# A minibinder against a bacillar RNA 2',3'-cyclic phosphodiesterase

The binder covers a surface of strands and loops where lysines and arginines mingle with aromatic side chains. The target is an RNA 2',3'-cyclic phosphodiesterase from Bacilli, possibly a single domain of it. All structures and binding effects described here are predicted, not measured.

Target sequence: MSGAPHYFIGIHLPEELQNYFSKWQEALTNKLPYKQWYNKKDLHITLKFLGAMEEEKLDMLSESLLSAKNFSSFDIQLGGIGTFGNPTKPRVLWAGVQKNDRLEELHHLVEQRAAQLGFPKENRIYRPHITLAKRWKAHPQEDYTDSLTNIQKQYTETKIMHVGEVIVFQIHPGRKQKYEPVKTYVLRKVSNS

Starting binder, 63 residues: MLKLADNDGDLYEVDFYIKNGEKRVSYKDPDGETVDVTLDEFVDEVFQNAYAYAEAILEDYLQ

A model of the two together, with the target as the first chain:
Amino acid sequence: MSGAPHYFIGIHLPEELQNYFSKWQEALTNKLPYKQWYNKKDLHITLKFLGAMEEEKLDMLSESLLSAKNFSSFDIQLGGIGTFGNPTKPRVLWAGVQKNDRLEELHHLVEQRAAQLGFPKENRIYRPHITLAKRWKAHPQEDYTDSLTNIQKQYTETKIMHVGEVIVFQIHPGRKQKYEPVKTYVLRKVSNS
Amino acid sequence: MLKLADNDGDLYEVDFYIKNGEKRVSYKDPDGETVDVTLDEFVDEVFQNAYAYAEAILEDYLQ
């Protein structure tokens, strides 16, 4: 790992949704062979991974992101189970984030602000998700295809989450809870009228 | 050989190369398992949405 701290920009899950998805993790830990299950307090939606940076660049980025305060808050729907990686031994297990135009717009804002400071701009389709577990570790002769299919059929309930903040997180390797909010941008509140 | 950290700070020892016009990554994950995949597959598994981030680091390493 480089000597400089690592950061990402993301959306934090409120405690009630941390508890909800932790129940999914508890139910699935005995059914799927993942070596690492995320601490519920670390559950999040990544907007942009930034990697290593020094304090001066963090300060510049933090100023660039002030425009997020002009972005109106919005709701998203969370739910479903999916995977990344080899379909027979997928390295990443995630809870889904349903397609949402406002989230796509927020992602574009974050990409634009970071690109102005020289961070590489992502051009692939943004796939928002909440990582539940990673590091598939099963005996090569074990087949979990039916288990994965049944789990995806079973875990279809959705939950509404209000997105009211964008956060710059510092990553602390080796801690039980790894992600520390270091900058928080409160989105503009939408009046319910 | 380059060491890359993911969102958890886990280090991946990687070798980046081109074979038959295809960008490929050979890497050793934190558990010591060695895999050889395309750059797209590596990103899907390790960096998810951060393709341009990973590519920029890997191409700089070759220079």

Each design is built on and compared with the reference, the best design so far. Substitutions are always in the binder, and three-letter names denote target residues unless marked otherwise.

## The binder's sheet and helices

Design 1 changes valine 35, a strand residue with no steady target contact, to phenylalanine. The modelled interface improves, making this the reference. The ring rests against Arg91, and binder Glu33 gains a salt bridge to Lys137. An aromatic face suits arginine's flat, charged end, which probably explains the gain.

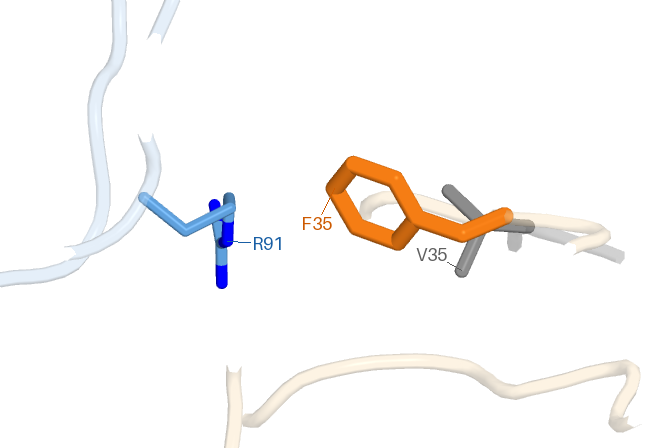
Valine 35 to phenylalanine beside Arg91, with the old side chain gray, the new one orange and target residues blue. Only one of the repeated predictions is pictured each time, with dashes for its possible hydrogen bonds; the text goes by what most predictions agree on, which may be fewer bonds.

Design 2 changes aspartate 29 to glycine, valine 43 to alanine and alanine 52 to methionine. The aspartate pairs with Arg91, the valine grazes Arg124, and the alanine lies against Pro120 and Glu122. The modelled interface deteriorates sharply. The Arg91 salt bridge disappears, and methionine trades Pro120 for Lys121 and Asn123. Either change could be responsible.

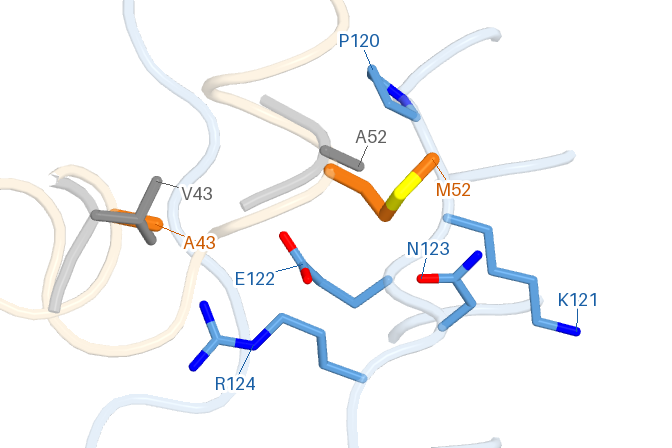
Alanine 52 to methionine and valine 43 to alanine, with target residues Pro120 through Arg124.

Design 3 changes glycine 9, at the start of the second strand and in faint contact with Ile171 and Pro173, to proline. By the score it is far inferior. The binder adopts a different pose, placing the proline against Phe84 and Arg127. The original turn may need a backbone shape that proline cannot take.

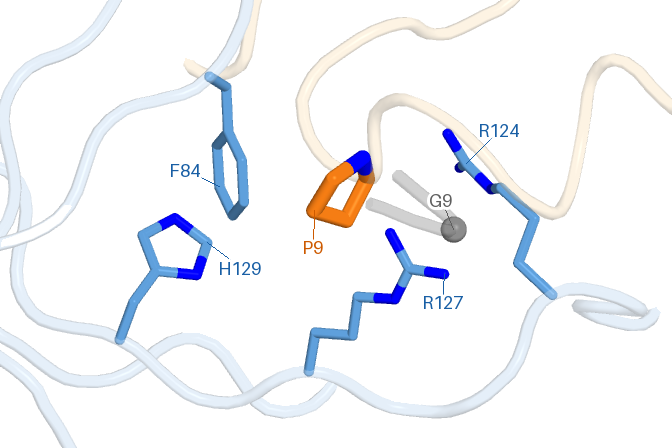
Glycine 9 to proline near Phe84, Arg124, Arg127 and His129, with the old binder laid onto the new pose.

## The first helix and the following loop

Design 4 combines aspartate 29 to glycine, aspartate 40 to tyrosine and glutamine 48 to leucine. The aspartates pair with Arg91 and Arg124 respectively, while the loop glutamine contacts Phe84 and His129 and forms a backbone hydrogen bond with Arg124. The modelled interface deteriorates greatly. Tyrosine stays against Arg124 and leucine adds Val92, but both salt bridges vanish. Glycine 29 is shared with design 2, making it a suspect, although it is never tested alone.

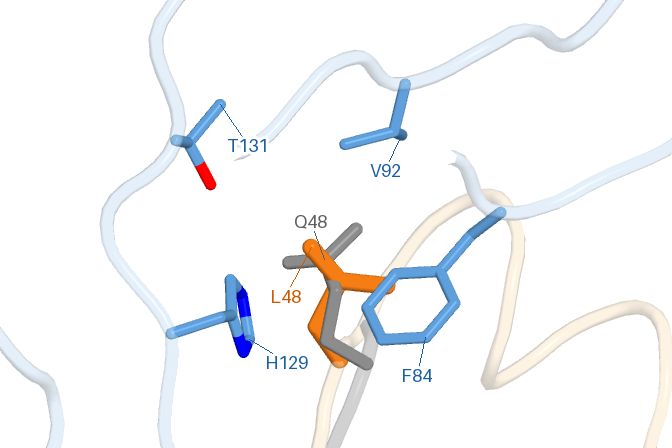
Glutamine 48 to leucine among Phe84, Val92, His129 and Thr131.

Design 5 changes alanine 5 to tyrosine, glutamine 48 to glutamate and leucine 58 to phenylalanine. The alanine brushes His6, the glutamine sits by Phe84 and His129, and the leucine has no lasting contact. The score is essentially unchanged, so the reference stands. Glutamate bonds to His129, Thr131 and Lys134, tyrosine reaches Met1 and Ser2, and phenylalanine finds no partner. Burying a charge may cost as much as the new bonds return.

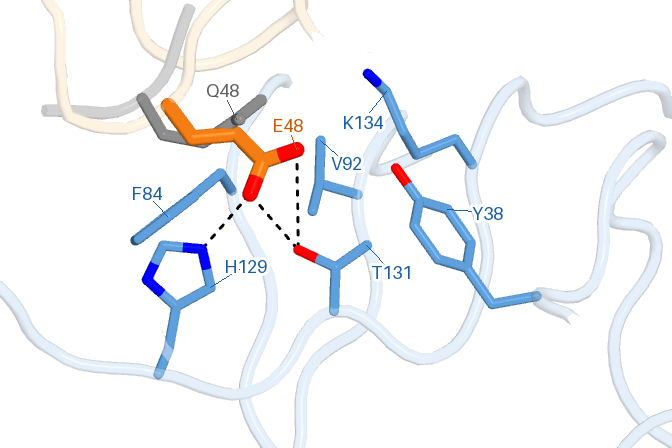
Glutamine 48 to glutamate, with Tyr38, Phe84, Val92, His129, Thr131 and Lys134.

Design 6 changes asparagine 49 to tryptophan. This loop residue lies against Tyr126 and Arg127 and hydrogen-bonds to the Arg127 backbone. The result is markedly inferior by the score. Tryptophan keeps that bond and adds Ile125 and His129, but binder Gln48 loses Phe84 and its bond to Arg124. The bulky ring probably displaces the loop.

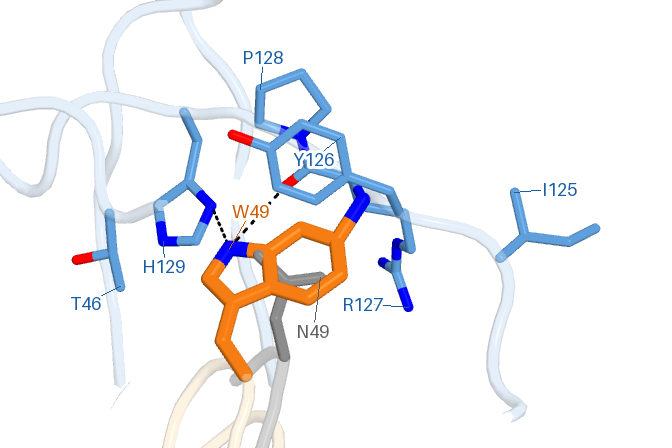
Asparagine 49 to tryptophan, with Thr46 and target residues Ile125 through His129.

Design 7 changes asparagine 7 to glutamine, aspartate 40 to serine and glutamate 45 to phenylalanine. These contact Phe49, Arg124, and Gly85 with Arg91, respectively. The modelled interface holds level, and nothing is carried forward. All three keep their partners, with serine offering Arg124 a hydrogen bond in place of a salt bridge. Negative charge thus appears dispensable at positions 40 and 45.

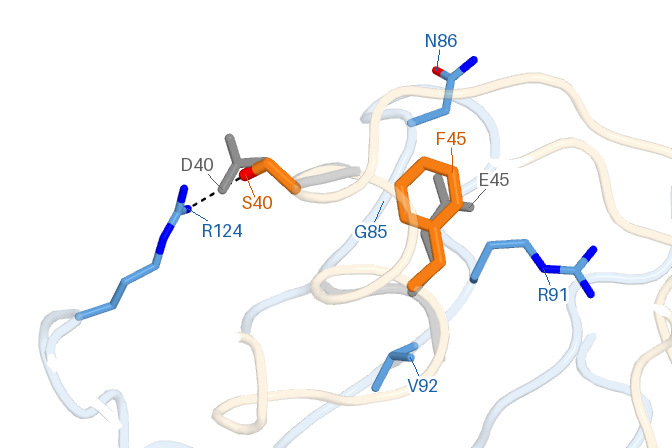
Glutamate 45 to phenylalanine and aspartate 40 to serine, with Gly85, Asn86, Arg91, Val92 and Arg124.

Design 8 changes tyrosine 12 to arginine, aspartate 29 to glutamate and asparagine 49 to histidine. The tyrosine skirts Arg91 and Arg135, the aspartate pairs with Arg91, and the asparagine bonds to the Arg127 backbone. The modelled interface deteriorates. Glutamate bridges both Arg91 and Arg135, but the new arginine puts like charge near Arg135, and histidine loses the backbone bond. Repulsion and the missing bond are both plausible causes.

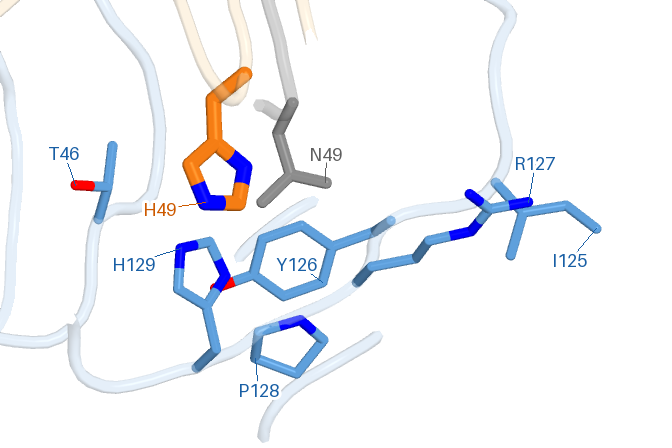
Asparagine 49 to histidine, with Thr46 and target residues Ile125 through His129.

## Around the target's lysines and arginines

Design 9 changes aspartate 6 to arginine, aspartate 8 to histidine and glutamate 33 to alanine. Both aspartates pair with Lys134, the second also bonding to Tyr38 and Tyr179, while the glutamate pairs with Lys137. The design is far inferior by the score. Its placement is too uncertain for contacts to be assigned. Removing three acids and adding an arginine probably spoils the charge match with this basic surface.

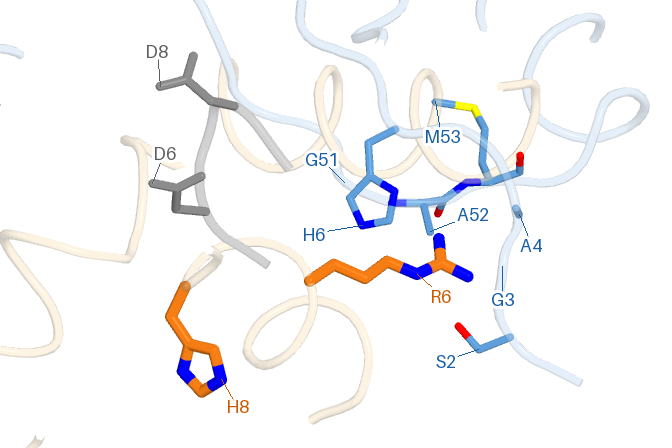
Aspartate 8 to histidine and aspartate 6 to arginine, laid onto the earlier design's pose, with Ser2, Gly3, Ala4, His6, Gly51, Ala52 and Met53.

Design 10 changes aspartate 10 to asparagine, phenylalanine 35 to tyrosine and aspartate 44 to threonine. Aspartate 10 sits loosely near Lys134, the ring rests on Arg91, and aspartate 44 bridges Arg124 and Arg127. A large deterioration of the modelled interface follows. Asparagine bonds to Gln36, but tyrosine only grazes Arg91, and threonine exchanges both salt bridges for contact with Phe84. Those losses likely outweigh the new bond.

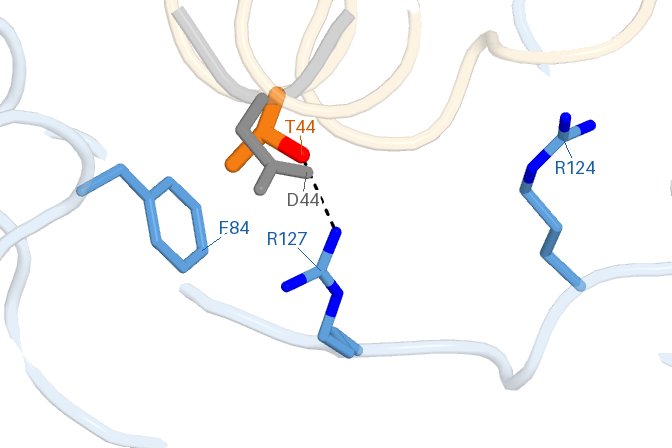
Aspartate 44 to threonine beside Phe84, Arg124 and Arg127.

Design 11 changes aspartate 29 to glutamate, asparagine 49 to glutamate and alanine 50 to arginine. Their partners are, in turn, Arg91, Tyr126 with Arg127, and, faintly, Phe49 with Glu122. It proves much inferior by the score. Glutamate 29 pairs with Lys35, Arg91 and Arg135, and the arginine meets Phe49. Glutamate 49 pairs with Arg127 but loses the backbone bond, and binder Gln48 leaves His129. Extra salt bridges apparently cannot compensate for a disturbed loop.

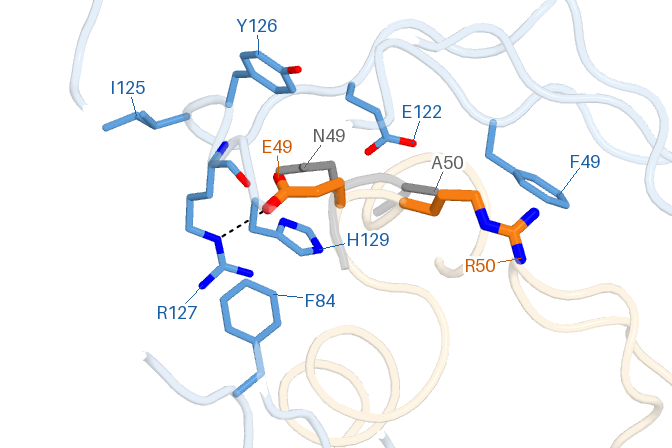
Asparagine 49 to glutamate and alanine 50 to arginine, with Phe49, Phe84, Glu122, Ile125, Tyr126, Arg127 and His129.

Design 12 changes asparagine 7 to serine, aspartate 40 to serine and glutamate 41 to leucine. The asparagine contacts Phe49, the aspartate pairs with Arg124, and the glutamate has no steady partner. This design is superior by the score and becomes the reference. Serine 7 keeps Phe49 and adds a backbone hydrogen bond with Tyr179, serine 40 bonds to Arg124, and leucine covers Gly85. Binder Gln48 also gains a backbone bond with Arg127. A closer fit seems likely, though no single substitution can be credited.

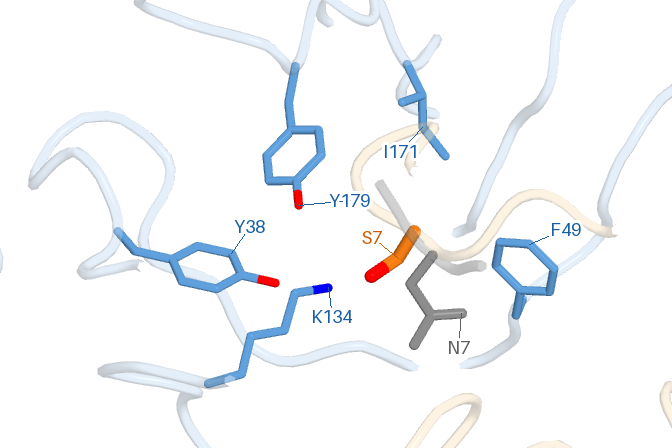
Asparagine 7 to serine, with Tyr38, Phe49, Lys134, Ile171 and Tyr179.

Design 13 changes proline 30, a loop residue lying against Arg135, to glutamate. The modelled interface deteriorates. Glutamate forms salt bridges with Arg91 and Arg135, but binder Phe35 loses Arg91 and binder Asp31 loses its close fit against Lys35. The acid may draw Arg91 away from the ring, or the loop may need proline's rigidity.

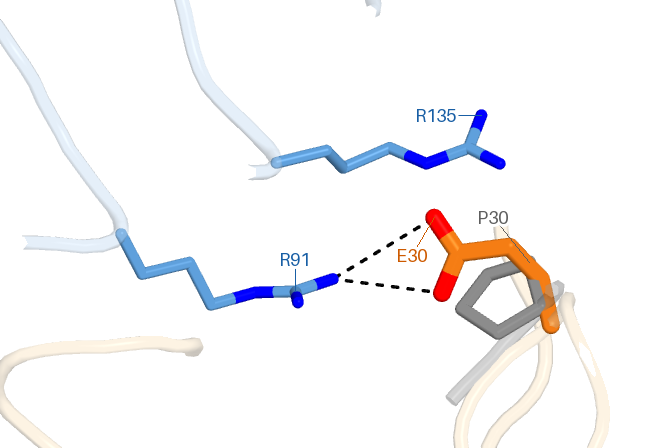
Proline 30 to glutamate beside Arg91 and Arg135.

## The helices and the binder's loops

Design 14 changes glutamate 33 to glutamine, glutamate 45 to aspartate and tyrosine 53 to asparagine. Glutamate 33 now only brushes Arg91 and Trp136, glutamate 45 contacts Gly85 and Arg91, and the second-helix tyrosine covers Phe49 and Gly51. The outcome is inferior by the score. Glutamine bonds to the Trp136 backbone, but aspartate loses Gly85 and asparagine scarcely reaches Phe49. The smaller side chains probably leave gaps.

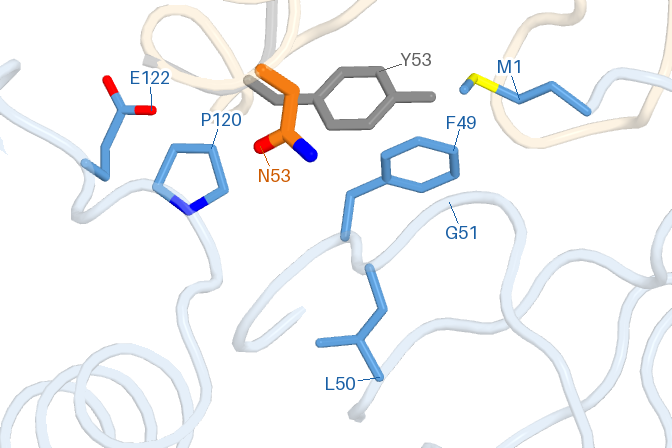
Tyrosine 53 to asparagine, with Met1, Phe49, Leu50, Gly51, Pro120 and Glu122.

Design 15 changes alanine 5 to valine, proline 30 to lysine and glutamate 45 to lysine. These touch His6, Arg135, and Gly85 with Arg91, respectively. The modelled interface deteriorates severely. Valine keeps His6, while lysine 30 sits near Arg135 and lysine 45 against Arg91. Repulsion between positive charges is the likely cause.

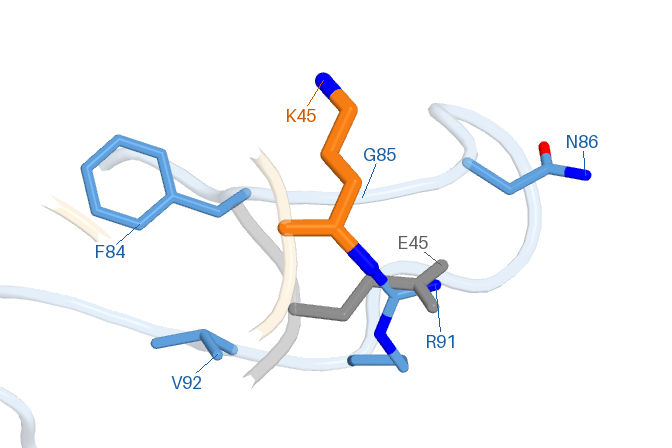
Glutamate 45 to lysine, with Phe84, Gly85, Asn86, Arg91 and Val92.

Design 16 changes only aspartate 44, the helix residue bridging Arg124 and Arg127, to glutamate. By the score it is greatly inferior. The longer acid keeps Arg127 and reaches Phe84 and Gly85 but loses Arg124, as do binder Ser40 and Gln48. Together with design 10, this suggests that both charge and length matter here.

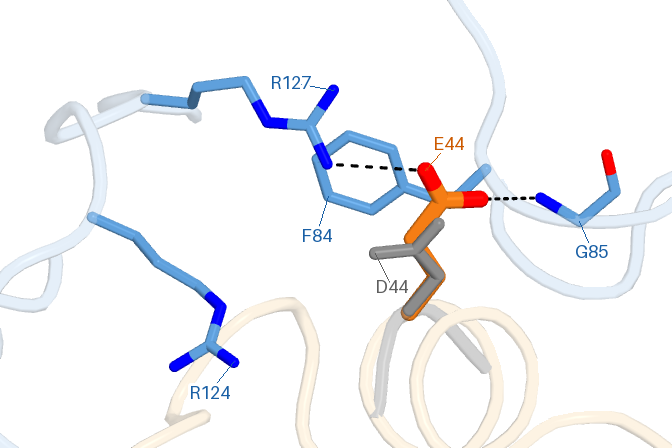
Aspartate 44 to glutamate, with Phe84, Gly85, Arg124 and Arg127.

Design 17 changes aspartate 8 to isoleucine. This loop acid hydrogen-bonds to Gln36, Tyr38 and Tyr179 and pairs with Lys134 and Lys178. The modelled interface is about as good as before, and the reference is kept. Isoleucine nestles among Gln36, Tyr38, Lys134 and Lys178, while binder Asp10 gains a salt bridge to Arg135. Nonpolar contact with the ring and lysine stems may replace the polar bonds.

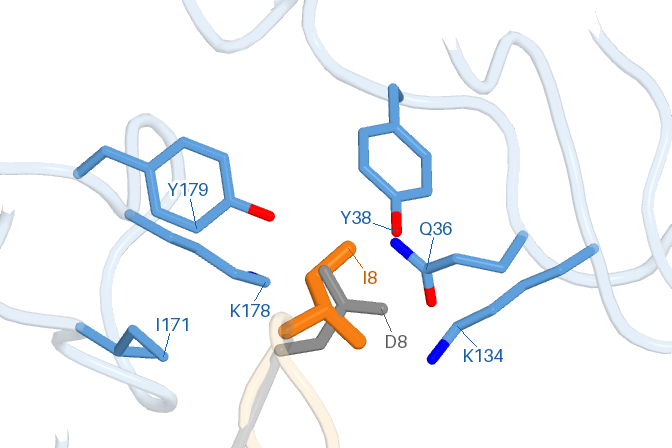
Aspartate 8 to isoleucine, with Gln36, Tyr38, Lys134, Ile171, Lys178 and Tyr179.

Design 18 changes alanine 50, in light contact with Phe49 and Glu122, to histidine. The modelled interface deteriorates substantially. Histidine meets Thr46 and Phe49, while binder Gln48 loses its backbone bonds with Arg124 and Arg127, and binder Ser7 its bond with Tyr179. As with arginine in design 11, a large side chain probably shifts the loop.

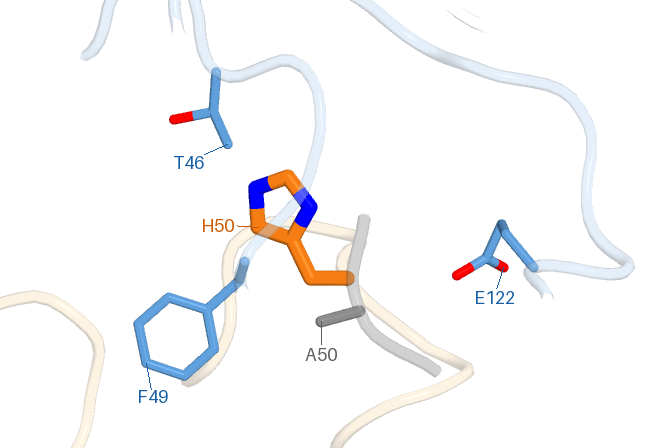
Alanine 50 to histidine beside Thr46, Phe49 and Glu122.

## What the target asks of a binder

Design 12 is the best overall, with a confidently predicted interface far superior by the score to the starting one. It carries valine 35 to phenylalanine, asparagine 7 to serine, aspartate 40 to serine and glutamate 41 to leucine.

Final binder sequence: MLKLADSDGDLYEVDFYIKNGEKRVSYKDPDGETFDVTLSLFVDEVFQNAYAYAEAILEDYLQ

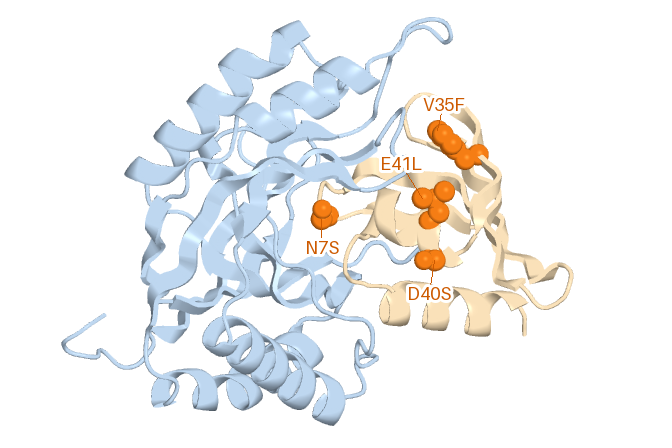
The final complex, with the target pale blue, the binder pale orange and side chains that differ from the start as orange spheres.

The predictions favor a precisely fitted binder loop flanked by well-placed acids and rings. The clearest preferences, from single substitutions, are phenylalanine at 35 against Arg91, aspartate at 44 between Arg124 and Arg127, asparagine at 49, a small residue at 50, glycine at 9 and proline at 30. Combined substitutions less firmly support aspartate at 29 for Arg91, tyrosine at 53 over Phe49, and serines at 7 and 40 together with leucine at 41. Position 8 accepts aspartate or isoleucine, and position 48 appears to accept glutamine or glutamate.

The predictions disfavor positive charge near Arg91, Lys134 and Arg135, bulk at binder positions 49 and 50, and added salt bridges that come at the expense of existing contacts.